The target is a SinR family protein from Propionispora, or possibly one domain of it.

Target sequence: MIYIITYNMKVDHPNYDKVSTAIQSLGQAVPALKSVWLLDSQYDANQVFETLGRYLQHDDRLFVAEITDNSMGWIDQPASFWLSQKFGLY

Starting minibinder sequence: SKKKKPGRMTPKELEEMEEEIEELLEEFLKNIGKFKNYEEFMKAFKKLMREVMEVMWDYGAPFNSRGFRKLEDAFFEKALKAFEKAVQ

Co-folded model of the target and the binder:
């Protein structure tokens, strides 16, 4: 399952780097935009959300959604390449 | 090696990208007679589409999976017709 993960937390947050590490522990992942990741994981969205939520405080925001090839965007080029391969474009 | 970051293209940039992509197809079609069989044709066609995607990345085109498949389908139709005609 391919997920888009977006979160809102300050860059000086004590757990800022721990969120990115936790994302990468759930499967193959790449950063796509500032505070936006793509994740290929065997876990469902609830499992992904609960794992990442452990690093959040009450003012932080988190959204996890599965995506398909019905997607389009100006994202960082390494993420475009990664996603192209996941959807079998080359 | 000057690459544009992903972002909205000007109308001029879009036209330039489209011209480069069409030139890739035209060069592929010009050389269609070099492919001895369907396997060689398919390998070359897949390479063409990789080059097309790289041009699009160089211009900062968006990720667009369904749009790229539509472009690939259109290019494949032209390429296959040319290959079949050349093999006769």
């Amino acid at each position: 399952m391919i997920y888009i993960i977006t979160y809102n937390m300050k860059v000086d947050h004590p757990n800022y780097d721990k969120v990115s590490t936790a994302i990468q522990s759930l499967g193959q992942a790449v950063p796509a935009l500032k505070s936006v990741w793509l994740l290929d994981s065997q876990y469902d969205a609830n499992q992904v959300f609960e794992t990442l939520g452990r690093y959040l405080q009450h003012d932080d925001r988190l959204f996890v959604a599965e995506i398909t090839d019905n997607s389009m965007g100006w994202i960082d080029q390494p993420a475009s390449f990664w996603l192209s391969q996941k959807f079998g474009l080359y | 090696s000057k690459k544009k970051k992903p972002g909205r293209m000007t109308p001029k940039e879009l036209e330039e990208m489209e011209e480069e992509i069409e030139e890739l197809l035209e060069e592929f079609l010009k050389n269609i007679g070099k492919f001895k069989n369907y396997e060689e044709f398919m390998k070359a066609f897949k390479k063409l589409m990789r080059e097309v995607m790289e041009v699009m990345w160089d211009y900062g085109a968006p990720f667009n999976s369904r749009g790229f498949r539509k472009l690939e389908d259109a290019f494949f139709e032209k390429a296959l017709k040319a290959f079949e005609k050349a093999v006769q």

All structures and changes in binding described here are computed predictions, not laboratory measurements.

The first step makes two swaps in the starting binder, alanine 61 to leucine and arginine 66 to tyrosine. Ala61, in a loop, only grazes the target's Trp74, while Arg66, in the third helix, lies against the target's Asp69 and Asn70 and forms a salt bridge with the aspartate. The variant's affinity is estimated to be lower than that of the starting design, which remains the baseline. It cannot be placed on the target with confidence, so its contacts are unknown. Crowding by the leucine or loss of the salt bridge could contribute, but the two cannot be separated.

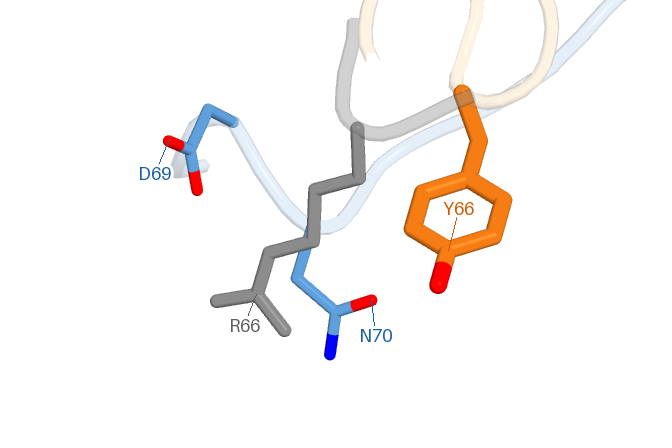
Arginine 66 to tyrosine, overlaid on the earlier pose near the target's Asp69 and Asn70, with the old side chain gray, the new one orange and target residues blue. Only one of the repeated predictions is pictured each time, with dashes for its possible hydrogen bonds; some don't hold up in repeat predictions, and the text doesn't count them.

The next step changes arginine 66 to glutamate and phenylalanine 68 to lysine. Arg66 again starts out paired with the target's Asp69, and Phe68, in the same helix, brushes the target's Leu89. Relative to the baseline, the predicted affinity is lowered, and both swaps are dropped. No reliable binding arrangement emerges. Glutamate would bring a negative charge near the target's aspartate, and lysine a positive charge near its leucine, so either may be unwelcome.

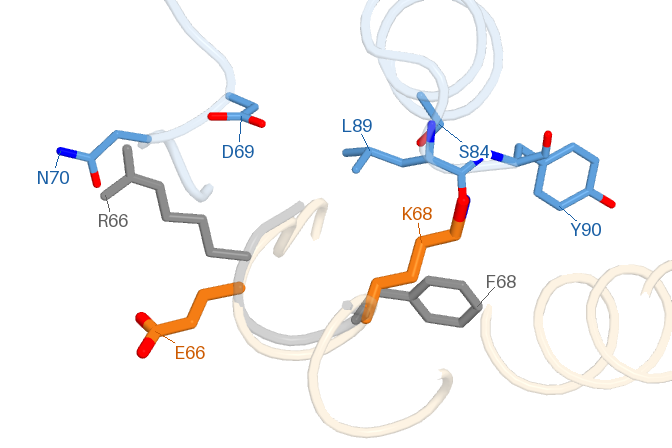
Arginine 66 to glutamate and phenylalanine 68 to lysine, with the target's Asp69, Asn70 and Leu89.

Methionine 53 to histidine is then combined with arginine 66 to lysine. Met53, in the binder's second helix, rests against the target's Ser84, Leu89 and Tyr90, and Arg66 still has its salt bridge. If tested, this variant is predicted to come out behind the baseline, so it is set aside. Its position on the target is again uncertain. Because lysine keeps the positive charge, one possible reading is that a polar, rigid histidine fits poorly among largely nonpolar neighbours, though neither swap is tested alone.

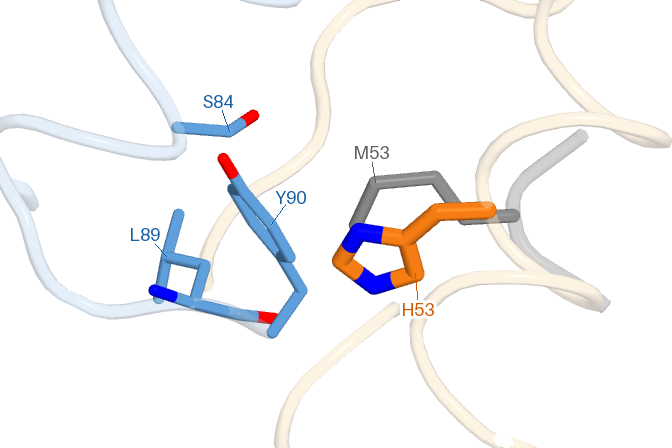
Methionine 53 to histidine, with the target's Ser84, Leu89 and Tyr90.

The following step changes tryptophan 57 to phenylalanine. Trp57, in the second helix, touches the target's Phe81 and Tyr90 and makes a backbone hydrogen bond to its Gln77. The modelled complex is likely tighter than with the baseline, and this variant becomes the new baseline. Phe57 settles against the target's Gln77, Ser80 and Phe81. The binder's Glu54 also gains contact with Phe81, while its Phe63 loses touch with the target's Ile75. The smaller ring probably lets the helix seat more comfortably while still offering an aromatic face.

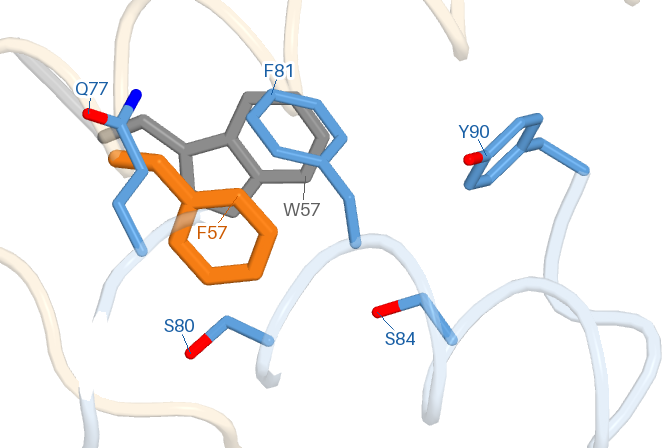
Tryptophan 57 to phenylalanine, with the target's Gln77, Ser80, Phe81 and Tyr90.

With Phe57 in place, the next swaps are methionine 53 to leucine and arginine 66 to leucine. Met53 still touches the target's Ser84, Leu89 and Tyr90, while Arg66 now lies against the target's Asn70 and hydrogen bonds to it. The pair is expected to strengthen the complex, and both leucines join the baseline. Leu53 keeps only the Tyr90 contact, and Leu66 rests against Asp69 and Asn70. A positive charge at binder position 66 thus appears dispensable. Leucine suits helices and is less flexible than either old residue, which may help, but the gain cannot be assigned to one swap.

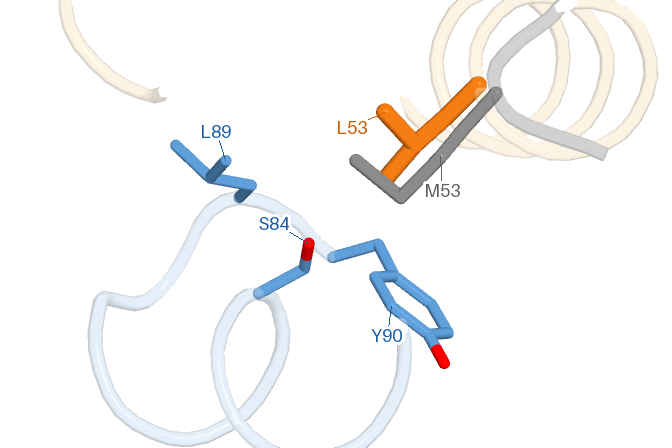
Methionine 53 to leucine, with the target's Ser84, Leu89 and Tyr90.

Another step pairs lysine 3 to valine with phenylalanine 57 to leucine. Lys3, near the binder's amino terminus, only skims the target's Gln77. Phe57 contacts the target's Gln77, Ser80 and Phe81, and in this baseline has a backbone hydrogen bond to Gln77. The variant's affinity is estimated to be far lower than the baseline's, and it is discarded. No trustworthy placement is found. Loss of the flat ring beside Phe81 is the likelier cause, given how little Lys3 touches, but the valine cannot be ruled out.

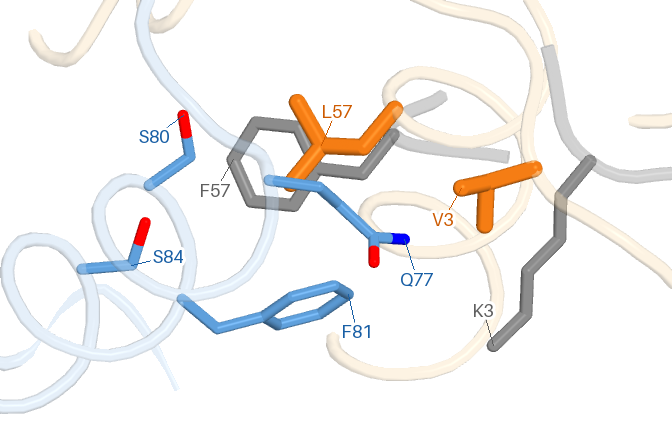
Phenylalanine 57 to leucine and lysine 3 to valine, with the target's Gln77, Ser80 and Phe81.

Consider next asparagine 64 to glutamine. Asn64 sits in the loop just before the binder's third helix and leans on the target's Met72. Relative to the baseline, the predicted affinity is sharply lowered, so asparagine stays. Gln64 still touches Met72, and the contacts do not explain the drop. Asparagine often caps the start of a helix or supports a tight turn, roles that the longer glutamine may fill poorly.

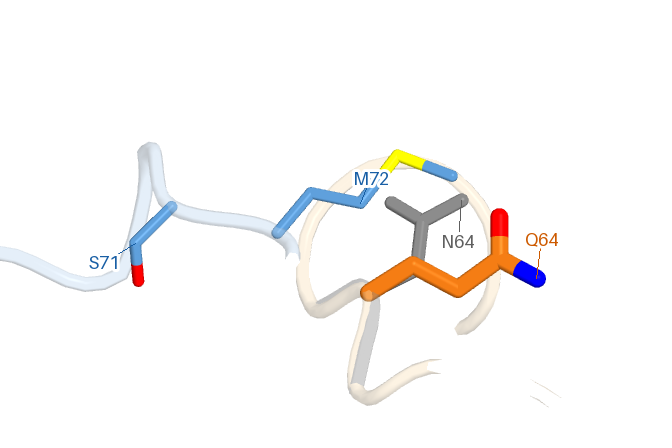
Asparagine 64 to glutamine, with the target's Ser71 and Met72.

The neighbouring swap is serine 65 to glycine, at the start of the binder's third helix, where the serine touches the target's Asp69. If tested, this variant is predicted to come out far ahead of the baseline, and it takes over that role. Gly65 forms a backbone-to-backbone hydrogen bond with the target's Ser71, and the binder's Leu66 forms one with the target's Asp69. The binder's Met49 also reaches the target's Tyr90, and its Phe63 reaches the target's Leu89. Removing the side chain probably lets the main chains approach closely enough to pair.

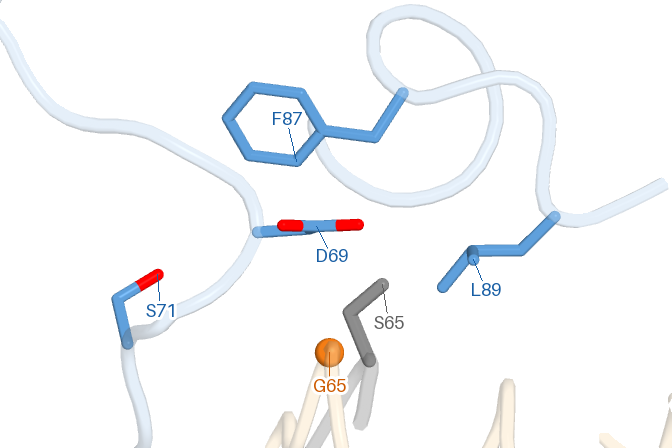
Serine 65 to glycine, with the target's Asp69, Ser71 and Leu89.

With Gly65 carried forward, the next step changes glutamate 54 to aspartate. Glu54 extends from the second helix to lie against the target's Phe81. The modelled complex is likely looser than with the baseline, and glutamate is retained. Asp54 scarcely reaches the ring. The binder also loses the contact between its Met49 and the target's Tyr90, and a hydrogen bond from its Asp58 to the target's Gln77. Since the charge is unchanged, the shorter reach or aspartate's poorer fit in helices is the probable explanation.

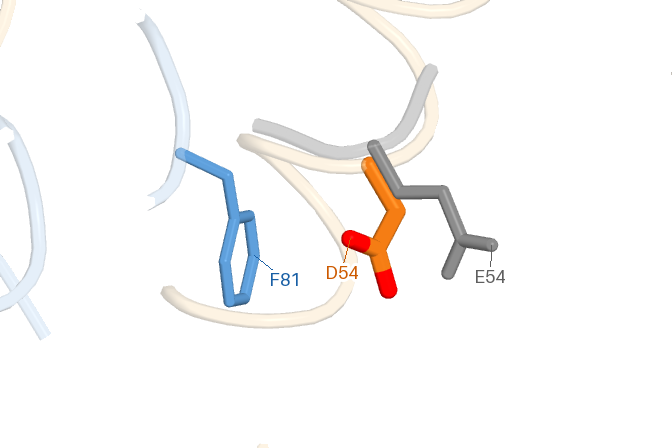
Glutamate 54 to aspartate, with the target's Phe81.

Arginine 8 to lysine then comes with phenylalanine 63 to leucine, both in binder loops. Arg8 lies against the target's Trp74. Phe63 nestles among the target's Ser71, Ser80, Leu83, Phe87 and Leu89, with its backbone hydrogen bonded to that of the target's Gly73. Together the swaps are expected to weaken the complex greatly, and neither is kept. Lys8 still meets Trp74. Leu63 preserves the backbone bond but touches only Ser80 and Leu83, and the binder's Lys46 and Met49 lose the target's Tyr90. An underfilled pocket seems the likeliest reason, although the lysine may share the blame.

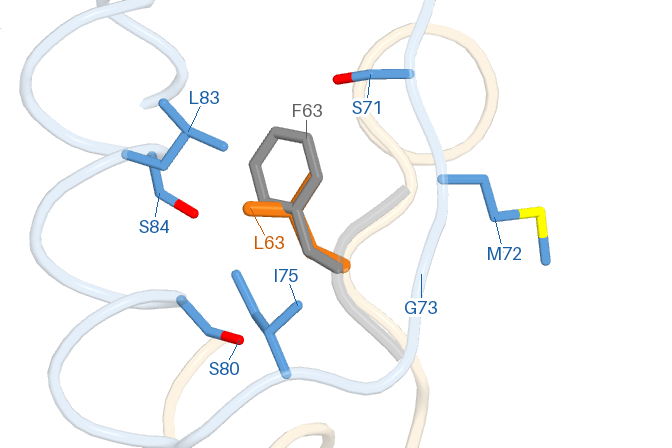
Phenylalanine 63 to leucine, with the target's Ser71, Gly73, Ser80 and Leu83.

A single swap follows, arginine 8 to tyrosine, at the same contact with the target's Trp74. The variant's affinity is estimated to be lower than that of the baseline, which stands. Tyr8 makes only glancing contact with the tryptophan. A long, flexible, positively charged side chain can drape over an indole ring, as both arginine and lysine appear to do here, whereas the stiffer tyrosine may be unable to follow.

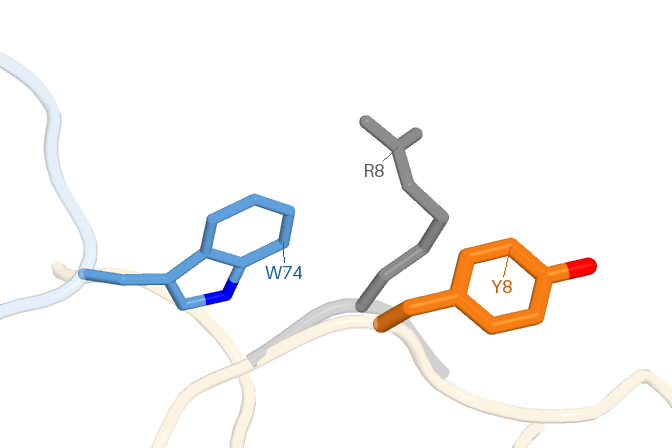
Arginine 8 to tyrosine, with the target's Trp74.

Now consider proline 6 to glutamate together with proline 62 to lysine, again in binder loops. Pro6 rests on the target's Trp74 and Ile75, and Pro62 on its Met72, Gly73 and Trp74. Relative to the baseline, the predicted affinity is greatly lowered, and both prolines stay. Glu6 finds no lasting partner, Lys62 touches Met72 and Trp74 but not Gly73, and the binder's Gly7 loses its backbone hydrogen bond to Trp74. The prolines probably stiffen the loops and offer compact nonpolar faces to the tryptophan, though their separate contributions are unknown.

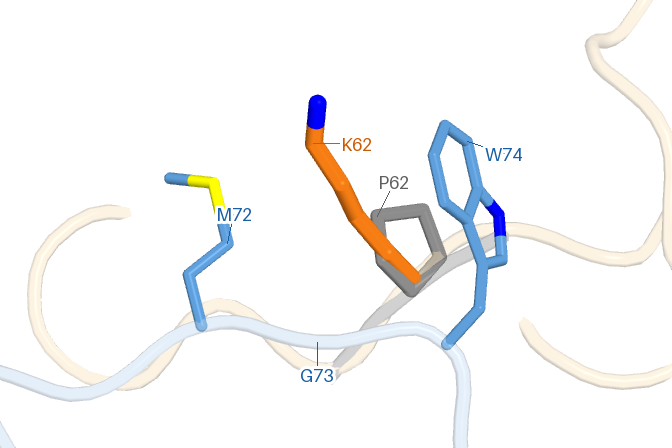
Proline 62 to lysine, with the target's Met72, Gly73 and Trp74.

The next swap is phenylalanine 68 to asparagine, in the third helix, where Phe68 now sits against the target's Leu89. If tested, the variant is predicted to come out far behind the baseline, so it is not adopted. Asn68 has no consistent contact with the target. The binder's Phe57 and Phe63 both lose the target's Ser80, and its Asp58 loses the hydrogen bond to the target's Gln77. These wider effects suggest that the ring supports the binder's interface shape as well as covering Leu89.

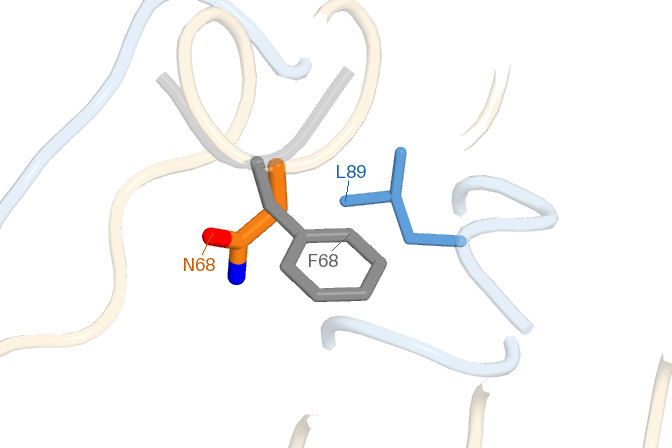
Phenylalanine 68 to asparagine, with the target's Leu89.

Another step changes asparagine 64 to phenylalanine, at the loop position that touches the target's Met72. The modelled complex is likely much looser than with the baseline, and the swap is dropped. Phe64 still meets Met72, but the neighbouring binder residue Phe63 loses the target's Ser80. Glutamine and phenylalanine both keep the methionine contact and both fare badly, which suggests that asparagine matters mainly for the local backbone shape.

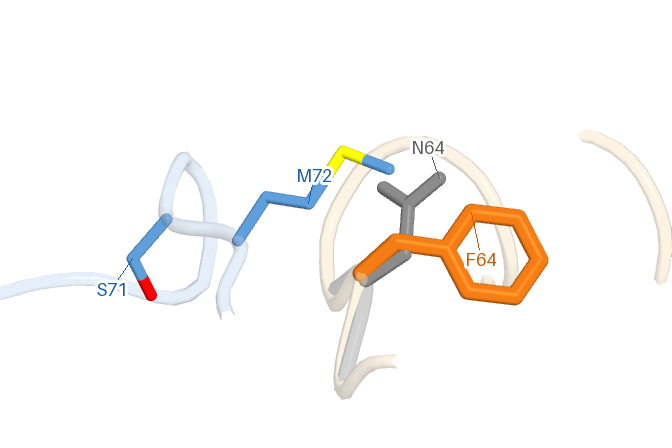
Asparagine 64 to phenylalanine, with the target's Ser71 and Met72.

Phenylalanine 57 to proline alters the second helix where it meets the target's Gln77, Ser80 and Phe81. This swap is expected to weaken the complex severely, and the baseline is unchanged. The variant has no dependable modelled position on the target. Proline removes the aromatic surface, as leucine did, and probably also distorts the helix because it lacks a backbone amide hydrogen.

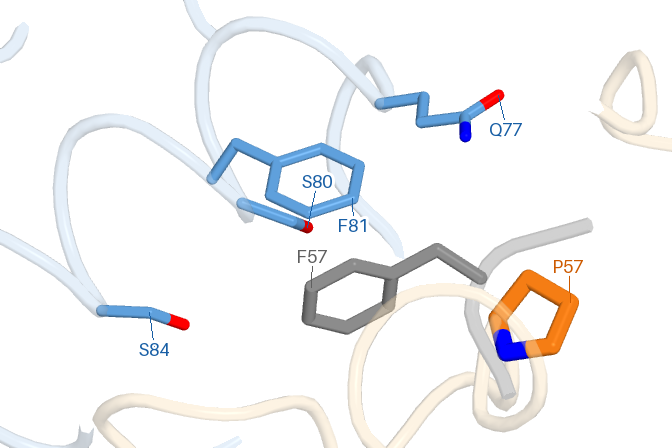
Phenylalanine 57 to proline, overlaid on the earlier pose, with the target's Gln77, Ser80 and Phe81.

Leucine 53 to valine is then paired with phenylalanine 63 to tyrosine. Leu53 touches the target's Tyr90, while Phe63 occupies the pocket around the target's Leu83 and Phe87 and pairs its backbone with the target's Gly73. The variant's affinity is estimated to be far lower than the baseline's, and neither swap is kept. Val53 still touches Tyr90. Tyr63 retains the backbone bond and most neighbours, but exchanges Phe87 for the target's Met72. The target's Gln77 gains a backbone hydrogen bond with the binder's Phe57 and loses its bond with the binder's Asp58. The added hydroxyl may sit poorly in the pocket, or valine may unsettle the helix; the step does not distinguish them.

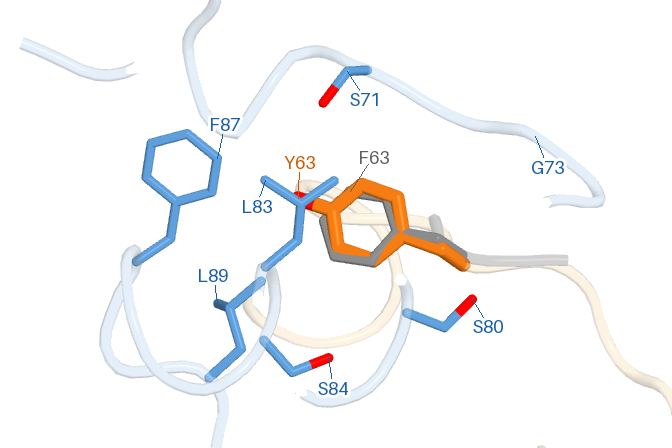
Phenylalanine 63 to tyrosine, with the target's Gly73, Leu83, Phe87 and Leu89.

The best design overall carries methionine 53 to leucine, tryptophan 57 to phenylalanine, serine 65 to glycine and arginine 66 to leucine. Its interface is modelled with confidence, and it is predicted to bind far better than the starting design.

Final sequence: SKKKKPGRMTPKELEEMEEEIEELLEEFLKNIGKFKNYEEFMKAFKKLMREVLEVMFDYGAPFNGLGFRKLEDAFFEKALKAFEKAVQ

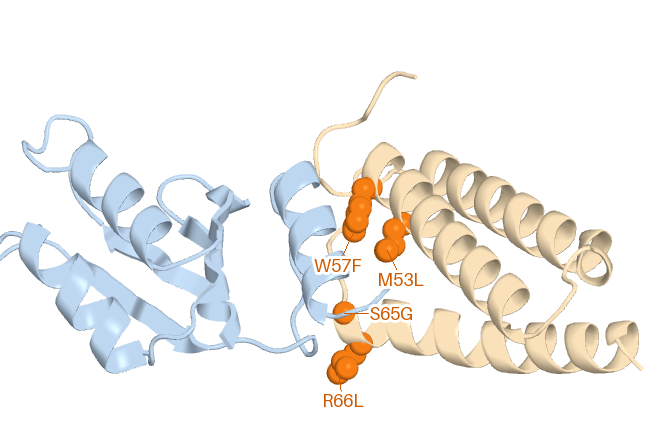
The whole final complex, with the target pale blue, the binder pale orange and the side chains that differ from the start as orange spheres.

The predictions favor a binder that combines close backbone pairing with well-fitted nonpolar side chains. Along the target's loop from Asp69 to Gly73, they favor glycine at binder position 65, where the main chains meet, with asparagine at 64 and leucine accepted at 66. They favor phenylalanine at binder position 63 for the pocket around the target's Leu83, Phe87 and Leu89, at 57 beside the target's Phe81, and at 68 against its Leu89. The target's Trp74 is well served by the binder's Pro6, Arg8 and Pro62, its Tyr90 by Leu53 and nearby helix residues, and its Phe81 by the full reach of Glu54.

The predictions argue against a side chain at binder position 65, larger residues at 64, a small polar residue at 68, tyrosine at 8, aspartate at 54, and either proline or the bulkier tryptophan at 57. On the less certain evidence of paired swaps, they also discourage leucine at 57, leucine or tyrosine at 63, histidine or valine at 53, and charged residues in place of the prolines at 6 and 62.